The target is a HIT domain-containing protein from a Verrucomicrobiota bacterium. The site we are looking at brings together a helix and loop near the start of its chain with a helix near the end, so it offers both nonpolar patches and a row of polar and charged side chains. Our binder is a 69-residue minibinder that lays two helices across this surface.

Here is the target: MLLAQIVNETTPEINVWANAHFRVEPCVSCPIAGYLIVSPRVPVSSLSQLPSDAQASLGPTLAAATRAIEVAVRPERVYCLLFAEETRSVHFHLFPRTDWLPSQYARSHPSDGQVSGPQLLDWARQTFRSPVSADYHQTTQFILREIGRNI

And here is the starting binder: SKKDILLIKLIILKIILAALQKRMEELEDEIEEAGGKEKKKLKKELKKVNKIYSAIYEIYAEVVRELKQ

Modelled complex:
């Protein structure tokens, strides 16, 4: 489509950090500060289809993004997941598991015991569809700039 | 078409957001170097720009969701 081609050629990049093989951007559908998506710049349908140089840079890319999240958000953990999607390219979710997330879950589910990681993630994605804090965008922009600081 | 309209909205919104983001980055750098009353003034300006950015971003996020439908 001609309009889509013009859009891609003239539109500035926003909220993205990239290296030779990957793009890192915030999860738009679940805007928790530090929730990042890491995608190959050249789409592949399977992790094994990454070119060998992209494979070699994957670990360093995930580690740099994880450290940037940790500096900015100080989560207890950063979950790293590769979702299987029927028709979509490979991409990784880096989810900032902070202590306030299970605390928020417990308020919504007072009778439940300790929530598992998968339950917490699924619940958070359904629950937080708009930015939770006033500094979400500043924090997100800081995280993306921080990725490149020690590369 | 509806898709074409959404793509036009996306262009406009990305241009606006990129300009606002650049301004926020400039303010962050100036705040780091400033002190006293100048720093307070710059922080107030940053809050204003962030508020505008947030409003535009919500519109952008909705367009992205509609394109995924």
């Amino acid at each position: 489509m001609l309009l889509a081609q013009i859009v891609n050629e003239t539109t500035p990049e926003i909220n993205v950090w990239a290296n030779a093989h990957f793009r890192v951007e915030p999860c738009v559908s679940c805007p928790i500060a530090g929730y990042l998506i890491v995608s190959p710049r050249v789409p592949v349908s399977s992790l094994s289809q990454l070119p060998s140089d992209a494979q070699a840079s994957l670990g360093p890319t995930l580690a740099a993004a994880t450290r940037a999240i940790e500096v900015a958000v100080r989560p207890e953990r950063v979950y790293c997941l590769l979702f299987a999607e029927e028709t979509r390219s490979v991409h990784f979710h880096l989810f900032p598991r902070t202590d306030w997330l299970p605390s928020q879950y417990a308020r919504s589910h007072p009778s439940d015991g300790q929530v598992s990681g998968p339950q917490l993630l699924d619940w958070a994605r359904q629950t937080f569809r708009s930015p939770v804090s006033a500094d979400y965008h500043q924090t997100t922009q800081f995280i993306l700039r921080e990725i490149g600081r020690n590369i | 078409s509806k898709k074409d309209i959404l793509l036009i909205k996306l262009i406009i919104l990305k241009i606006i957001l990129a300009a606002l983001q650049k301004r926020m980055e400039e303010l962050e750098d100036e705040i780091e170097e400033a002190g006293g009353k100048e720093k307070k003034k710059l922080k107030k300006e940053l809050k204003k720009v962030n508020k505008i950015y947030s409003a535009i971003y919500e519109i952008y996020a909705e367009v992205v969701r509609e394109l995924k439908q």

Every structure here is computed, and every verdict on binding is a prediction from a modelled interface, with nothing measured. We compare each mutant with the incumbent, meaning the best design so far.

## Mutant 1: position 29

With glutamate in place of Asp29, the binder is predicted to show about the same affinity as the incumbent. The aspartate, on the binder's first helix, forms a salt bridge with the target's Arg145. The longer glutamate finds no steady partner, which suggests that this bridge contributes little here. We keep aspartate.

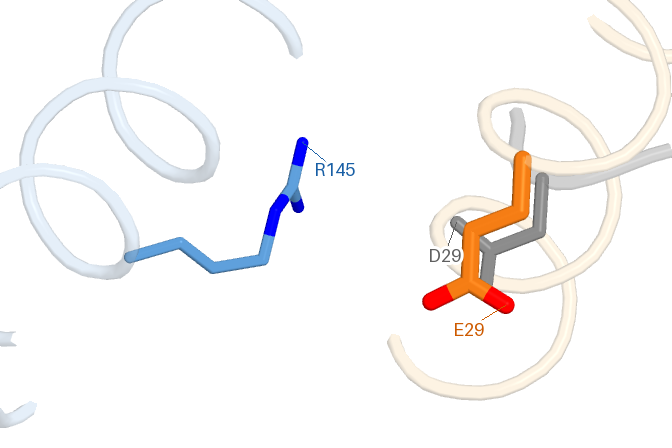
Glutamate in place of Asp29 beside the target's Arg145, with the old side chain gray, the new one orange and target residues blue. Here and below, any dashes link polar atoms that lie close in one sampled model; a bond that most other predictions lack is treated as absent in the text.

## Mutant 2: position 53

Asparagine in place of Tyr53 yields what is predicted to be a looser binder. From the second helix, the tyrosine rests against the target's His137 and hydrogen-bonds to its Asn15. The mutant cannot be placed on the target with confidence, so we can only infer that the ring is missed. Tyrosine stays.

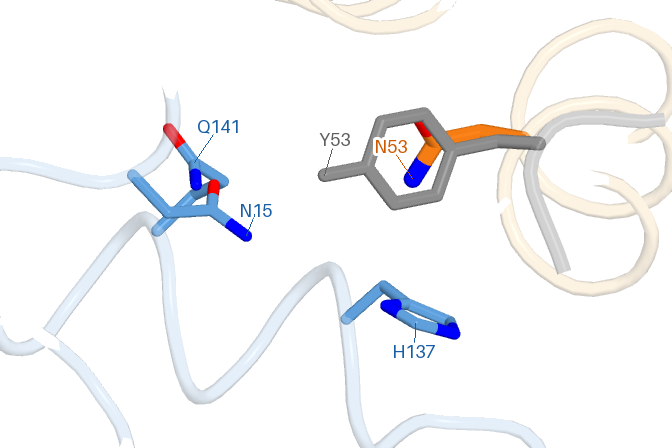
Asparagine in place of Tyr53, with the target's Asn15, His137 and Gln141.

## Mutant 3: position 17

Now take tryptophan in place of Leu17: in the prediction, it underperforms the incumbent. This first-helix leucine meets the target's Ile14, a natural pairing of aliphatic side chains. Again the mutant's modelled position is uncertain. Perhaps the indole is too bulky for the space, and we keep leucine.

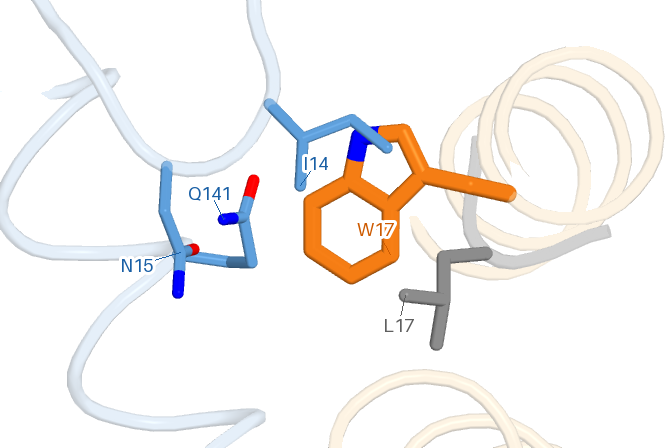
Tryptophan in place of Leu17, with the target's Ile14, Asn15 and Gln141.

## Mutant 4: position 15

With tyrosine in place of Ile15, the binder shows a large gain in predicted affinity. The isoleucine touches only Pro12 in the target's loop, whereas the tyrosine covers Thr11 as well. Further along the first helix, the binder's Leu10 picks up the target's Val7, and its Ile11 picks up the target's Ile6 and Thr11.

Aromatic rings pack well against proline, and this one seems to settle the neighbouring stretch of helix onto the target. This mutant becomes the incumbent.

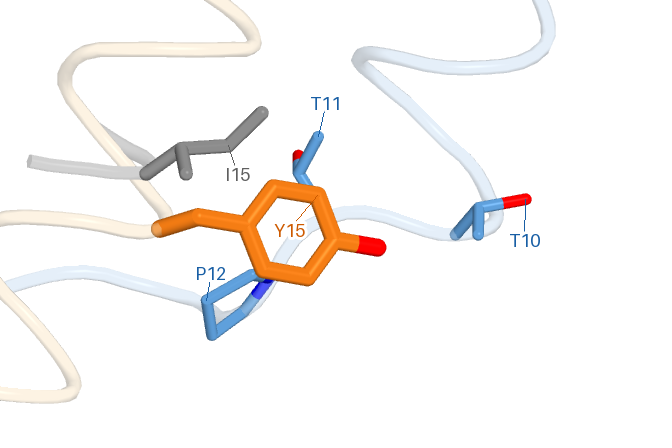
Tyrosine in place of Ile15, with the target's Thr10, Thr11 and Pro12.

## Mutant 5: position 25

Tryptophan in place of Glu25 gives a binder that is expected to be tighter. The glutamate, also on the first helix, lies against the target's Arg145 without forming a salt bridge. Tryptophan keeps that packing and hydrogen-bonds to the backbone of the target's Gln141, while its own backbone bonds to Arg145. The binder's Gln21 also gains a hydrogen bond to Gln141, and its Glu28 now touches the target's Phe142.

An indole offers arginine a broad face and carries a hydrogen-bond donor, which may explain the gain. We carry it forward.

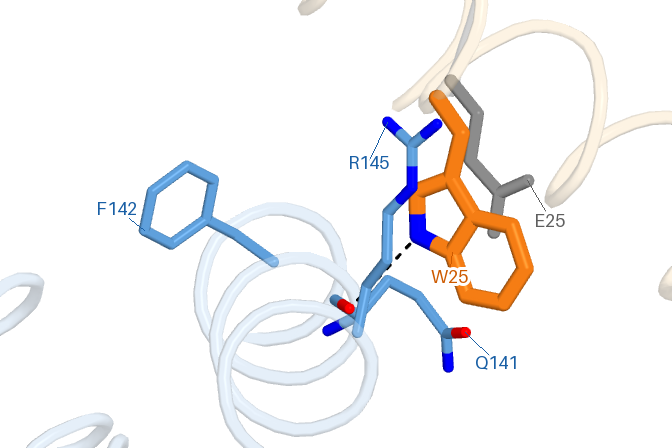
Tryptophan in place of Glu25, with the target's Gln141, Phe142 and Arg145.

## Mutant 6: position 14

Next is histidine in place of Lys14, whose computed standing is below the incumbent's. The lysine reaches from the first helix to lie against the target's Thr11 and Ile14, hydrogen-bonding to the threonine. Histidine touches both and adds Pro12, but loses the bond.

The binder's Leu10 and Ile11 also lose the target's Val7 and Ile6, respectively, and Gln21 loses its bond to Gln141. A short, rigid ring probably cannot reproduce the flexible reach of lysine, which we retain.

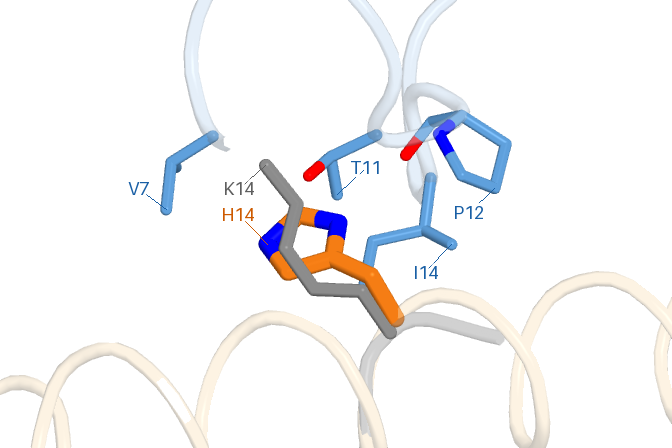
Histidine in place of Lys14, with the target's Val7, Thr11, Pro12 and Ile14.

## Mutant 7: position 25

With aspartate in place of Trp25, the binder suffers a large loss in predicted affinity. Aspartate still touches the target's Arg145, but the hydrogen bonds to it and to Gln141 are gone. Neither acid tried here forms a salt bridge, so the ring's surface and donor appear to matter more than an opposite charge. Tryptophan remains.

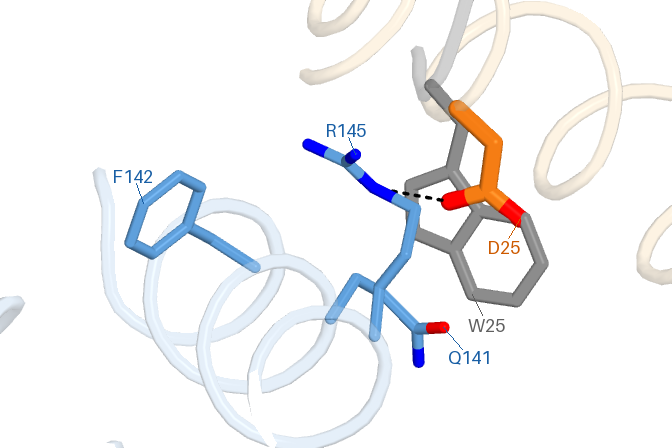
Aspartate in place of Trp25, with the target's Gln141, Phe142 and Arg145.

## Mutant 8: position 28

Methionine in place of Glu28 yields a tighter binder in the model. Glutamate touches just the target's Phe142, while methionine spreads from the first helix across Gln141, Phe142 and Arg145. An uncharged side chain is plausibly better company for that phenyl ring.

The neighbours adjust, too. The binder's Trp25 shifts its hydrogen bond from the backbone of Gln141 to the side chain and reaches the target's Leu144. Its Gln21 trades a bond to Gln141 for one to the backbone of the target's Asn15, and its Lys14 leaves the target's Ile14. This is our new incumbent.

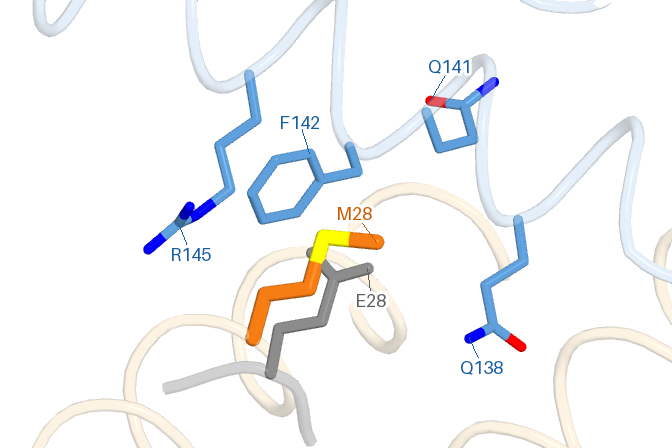
Methionine in place of Glu28, with the target's Gln138, Gln141, Phe142 and Arg145.

## Mutant 9: position 53

Consider phenylalanine in place of Tyr53: its predicted binding matches the incumbent's. By now the tyrosine's hydroxyl bonds to the target's Gln141. Phenylalanine gives that up but stays against His137, and the binder's Gln21 regains its bond to Gln141. Taken with the asparagine result, this points to the ring as the useful part. We stay with tyrosine.

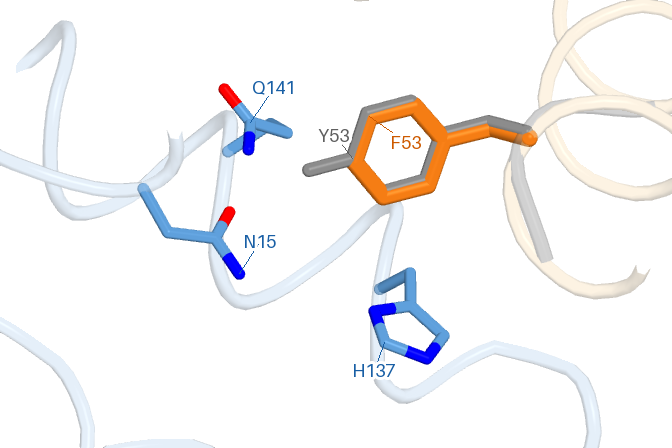
Phenylalanine in place of Tyr53, with the target's Asn15, His137 and Gln141.

## Mutant 10: position 28

With tyrosine in place of Met28, we expect affinity on a par with the incumbent. Both cover the target's Phe142 and Arg145. Tyrosine exchanges Gln141 for Gln138, hydrogen-bonding to its backbone, with no net benefit. Either large, uncharged side chain seems to serve, and methionine stays.

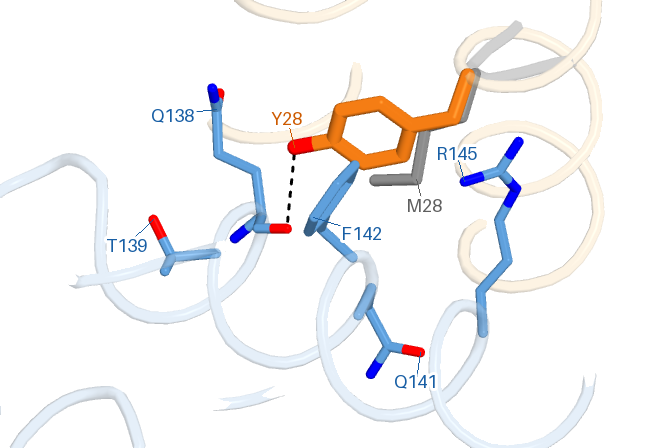
Tyrosine in place of Met28, with the target's Gln138, Thr139, Gln141, Phe142 and Arg145.

## Mutant 11: position 15

Phenylalanine in place of Tyr15 makes a binder predicted to be equivalent to the incumbent. The ring still covers the target's Thr11 and Pro12, so the hydroxyl looks dispensable. The binder's Lys14 loses a hydrogen bond to the backbone of the target's Val7 at no evident cost. We keep tyrosine.

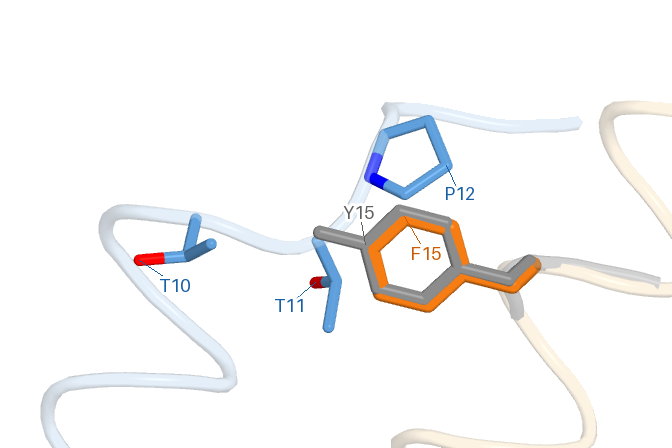
Phenylalanine in place of Tyr15, with the target's Thr10, Thr11 and Pro12.

## Mutant 12: position 15

As for tryptophan in place of Tyr15, the prediction puts it level with the incumbent. It covers the same Thr11 and Pro12 on the target, and the same Lys14 bond drops out. The loop apparently welcomes an aromatic face without rewarding a larger one, so tyrosine holds its place.

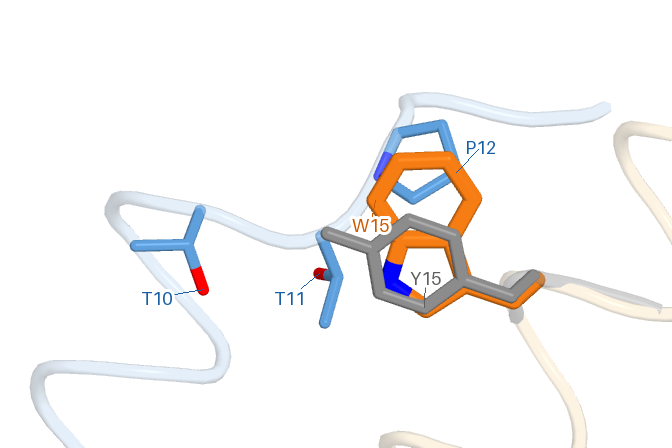
Tryptophan in place of Tyr15, with the target's Thr10, Thr11 and Pro12.

## Mutant 13: position 8

With valine in place of Ile8, computed affinity is essentially unchanged. Near the start of the first helix, either branched side chain reaches the target's Leu3, so the extra carbon seems unimportant. The binder's Lys14 again lets go of the target's Val7 backbone. Isoleucine is retained.

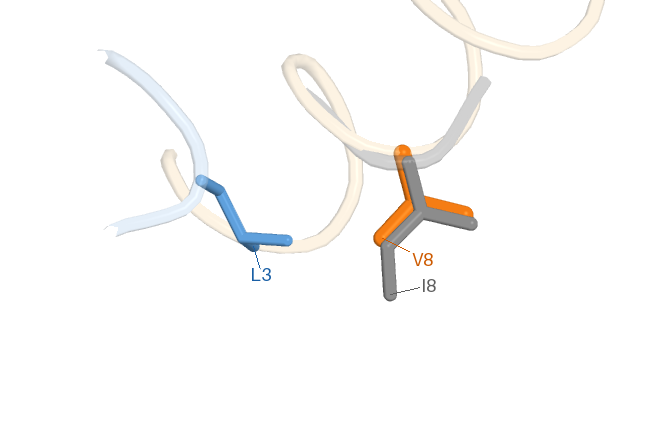
Valine in place of Ile8, with the target's Leu3.

## Mutant 14: position 47

Tyrosine in place of Lys47 gives a binder modelled as about equally tight. The lysine, on the second helix, only grazes the target's Gln138, and tyrosine leans on Ala134 instead. A small alanine at the rim probably offers a ring too little to bury. We keep lysine.

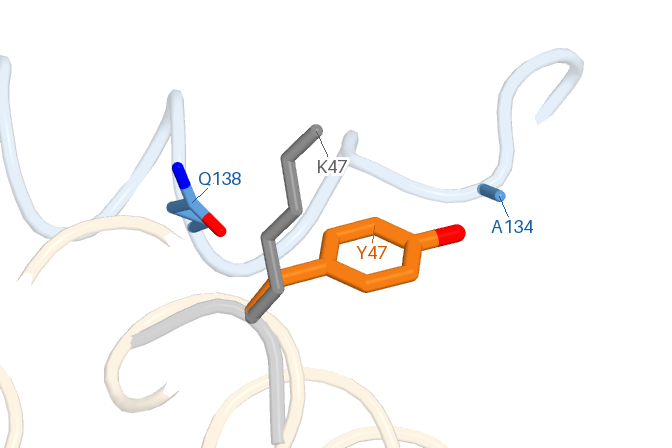
Tyrosine in place of Lys47, with the target's Ala134 and Gln138.

## Mutant 15: position 29

We return to glutamate in place of Asp29, now in the current incumbent, and the prediction is a tie. Aspartate pairs with the target's Arg145, and this time glutamate bridges to both Arg145 and Arg149. Water competes for exposed charges, which may be why neither losing nor adding a bridge here matters much. Aspartate stays.

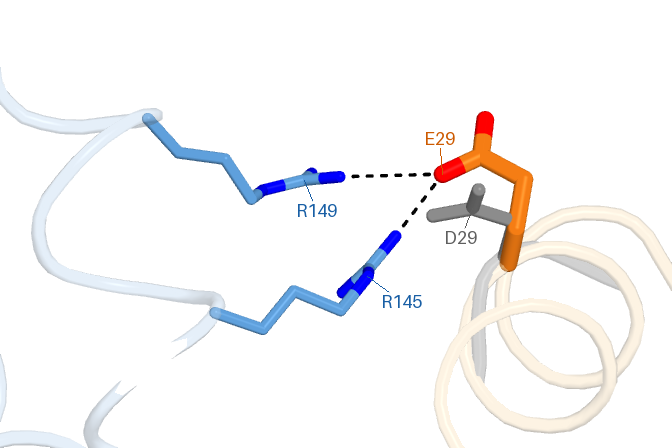
Glutamate in place of Asp29, with the target's Arg145 and Arg149.

## Mutant 16: position 10

With tyrosine in place of Leu10, the binder is expected to bind about as well as the incumbent. Both residues meet the target's Val7 from the first helix. The binder's Lys14 moves its backbone partner from the target's Val7 to Pro12, and its Tyr15 bonds to the backbone of the target's Thr10. Meanwhile, its Ile8 and Ile11 lose the target's Leu3 and Ile6, respectively. Gains and losses seem to cancel, and leucine remains.

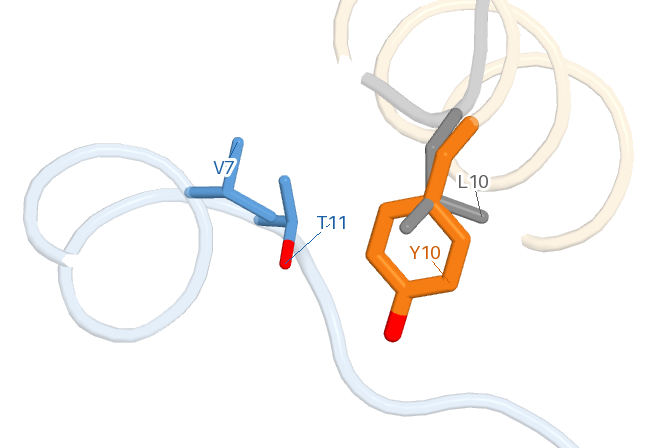
Tyrosine in place of Leu10, with the target's Val7 and Thr11.

## What this target wants

The best design overall is mutant 8, which carries tyrosine in place of Ile15, tryptophan in place of Glu25 and methionine in place of Glu28. It is predicted to bind far better than the starting design, through a confidently modelled interface.

Here is its sequence: SKKDILLIKLIILKYILAALQKRMWELMDEIEEAGGKEKKKLKKELKKVNKIYSAIYEIYAEVVRELKQ

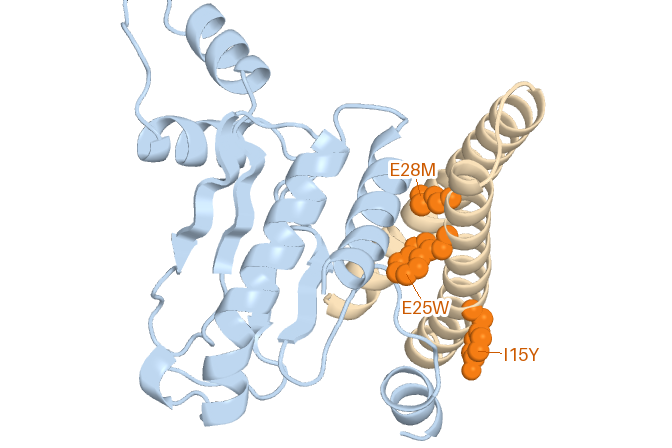
The final complex, with the target pale blue, the binder pale orange and the side chains that differ from the start as orange spheres.

The predictions favor a first helix anchored in two places. At binder position 15, they favor an aromatic ring over the target's Thr11 and Pro12, whether tyrosine, phenylalanine or tryptophan. Against the target's Gln141, Phe142 and Arg145, they favor tryptophan at 25 and a large, uncharged residue such as methionine or tyrosine at 28.

In support, they favor lysine at 14 for its reach to the target's Thr11, leucine at 17 against its Ile14, and a ring at 53 against its His137. Positions 8, 10, 29 and 47 tolerate the replacements tried.

They disfavor histidine at 14, tryptophan at 17, asparagine at 53, either acid at 25 and glutamate at 28. Even beside the target's arginines, the predictions favor well-placed packing over an added salt bridge.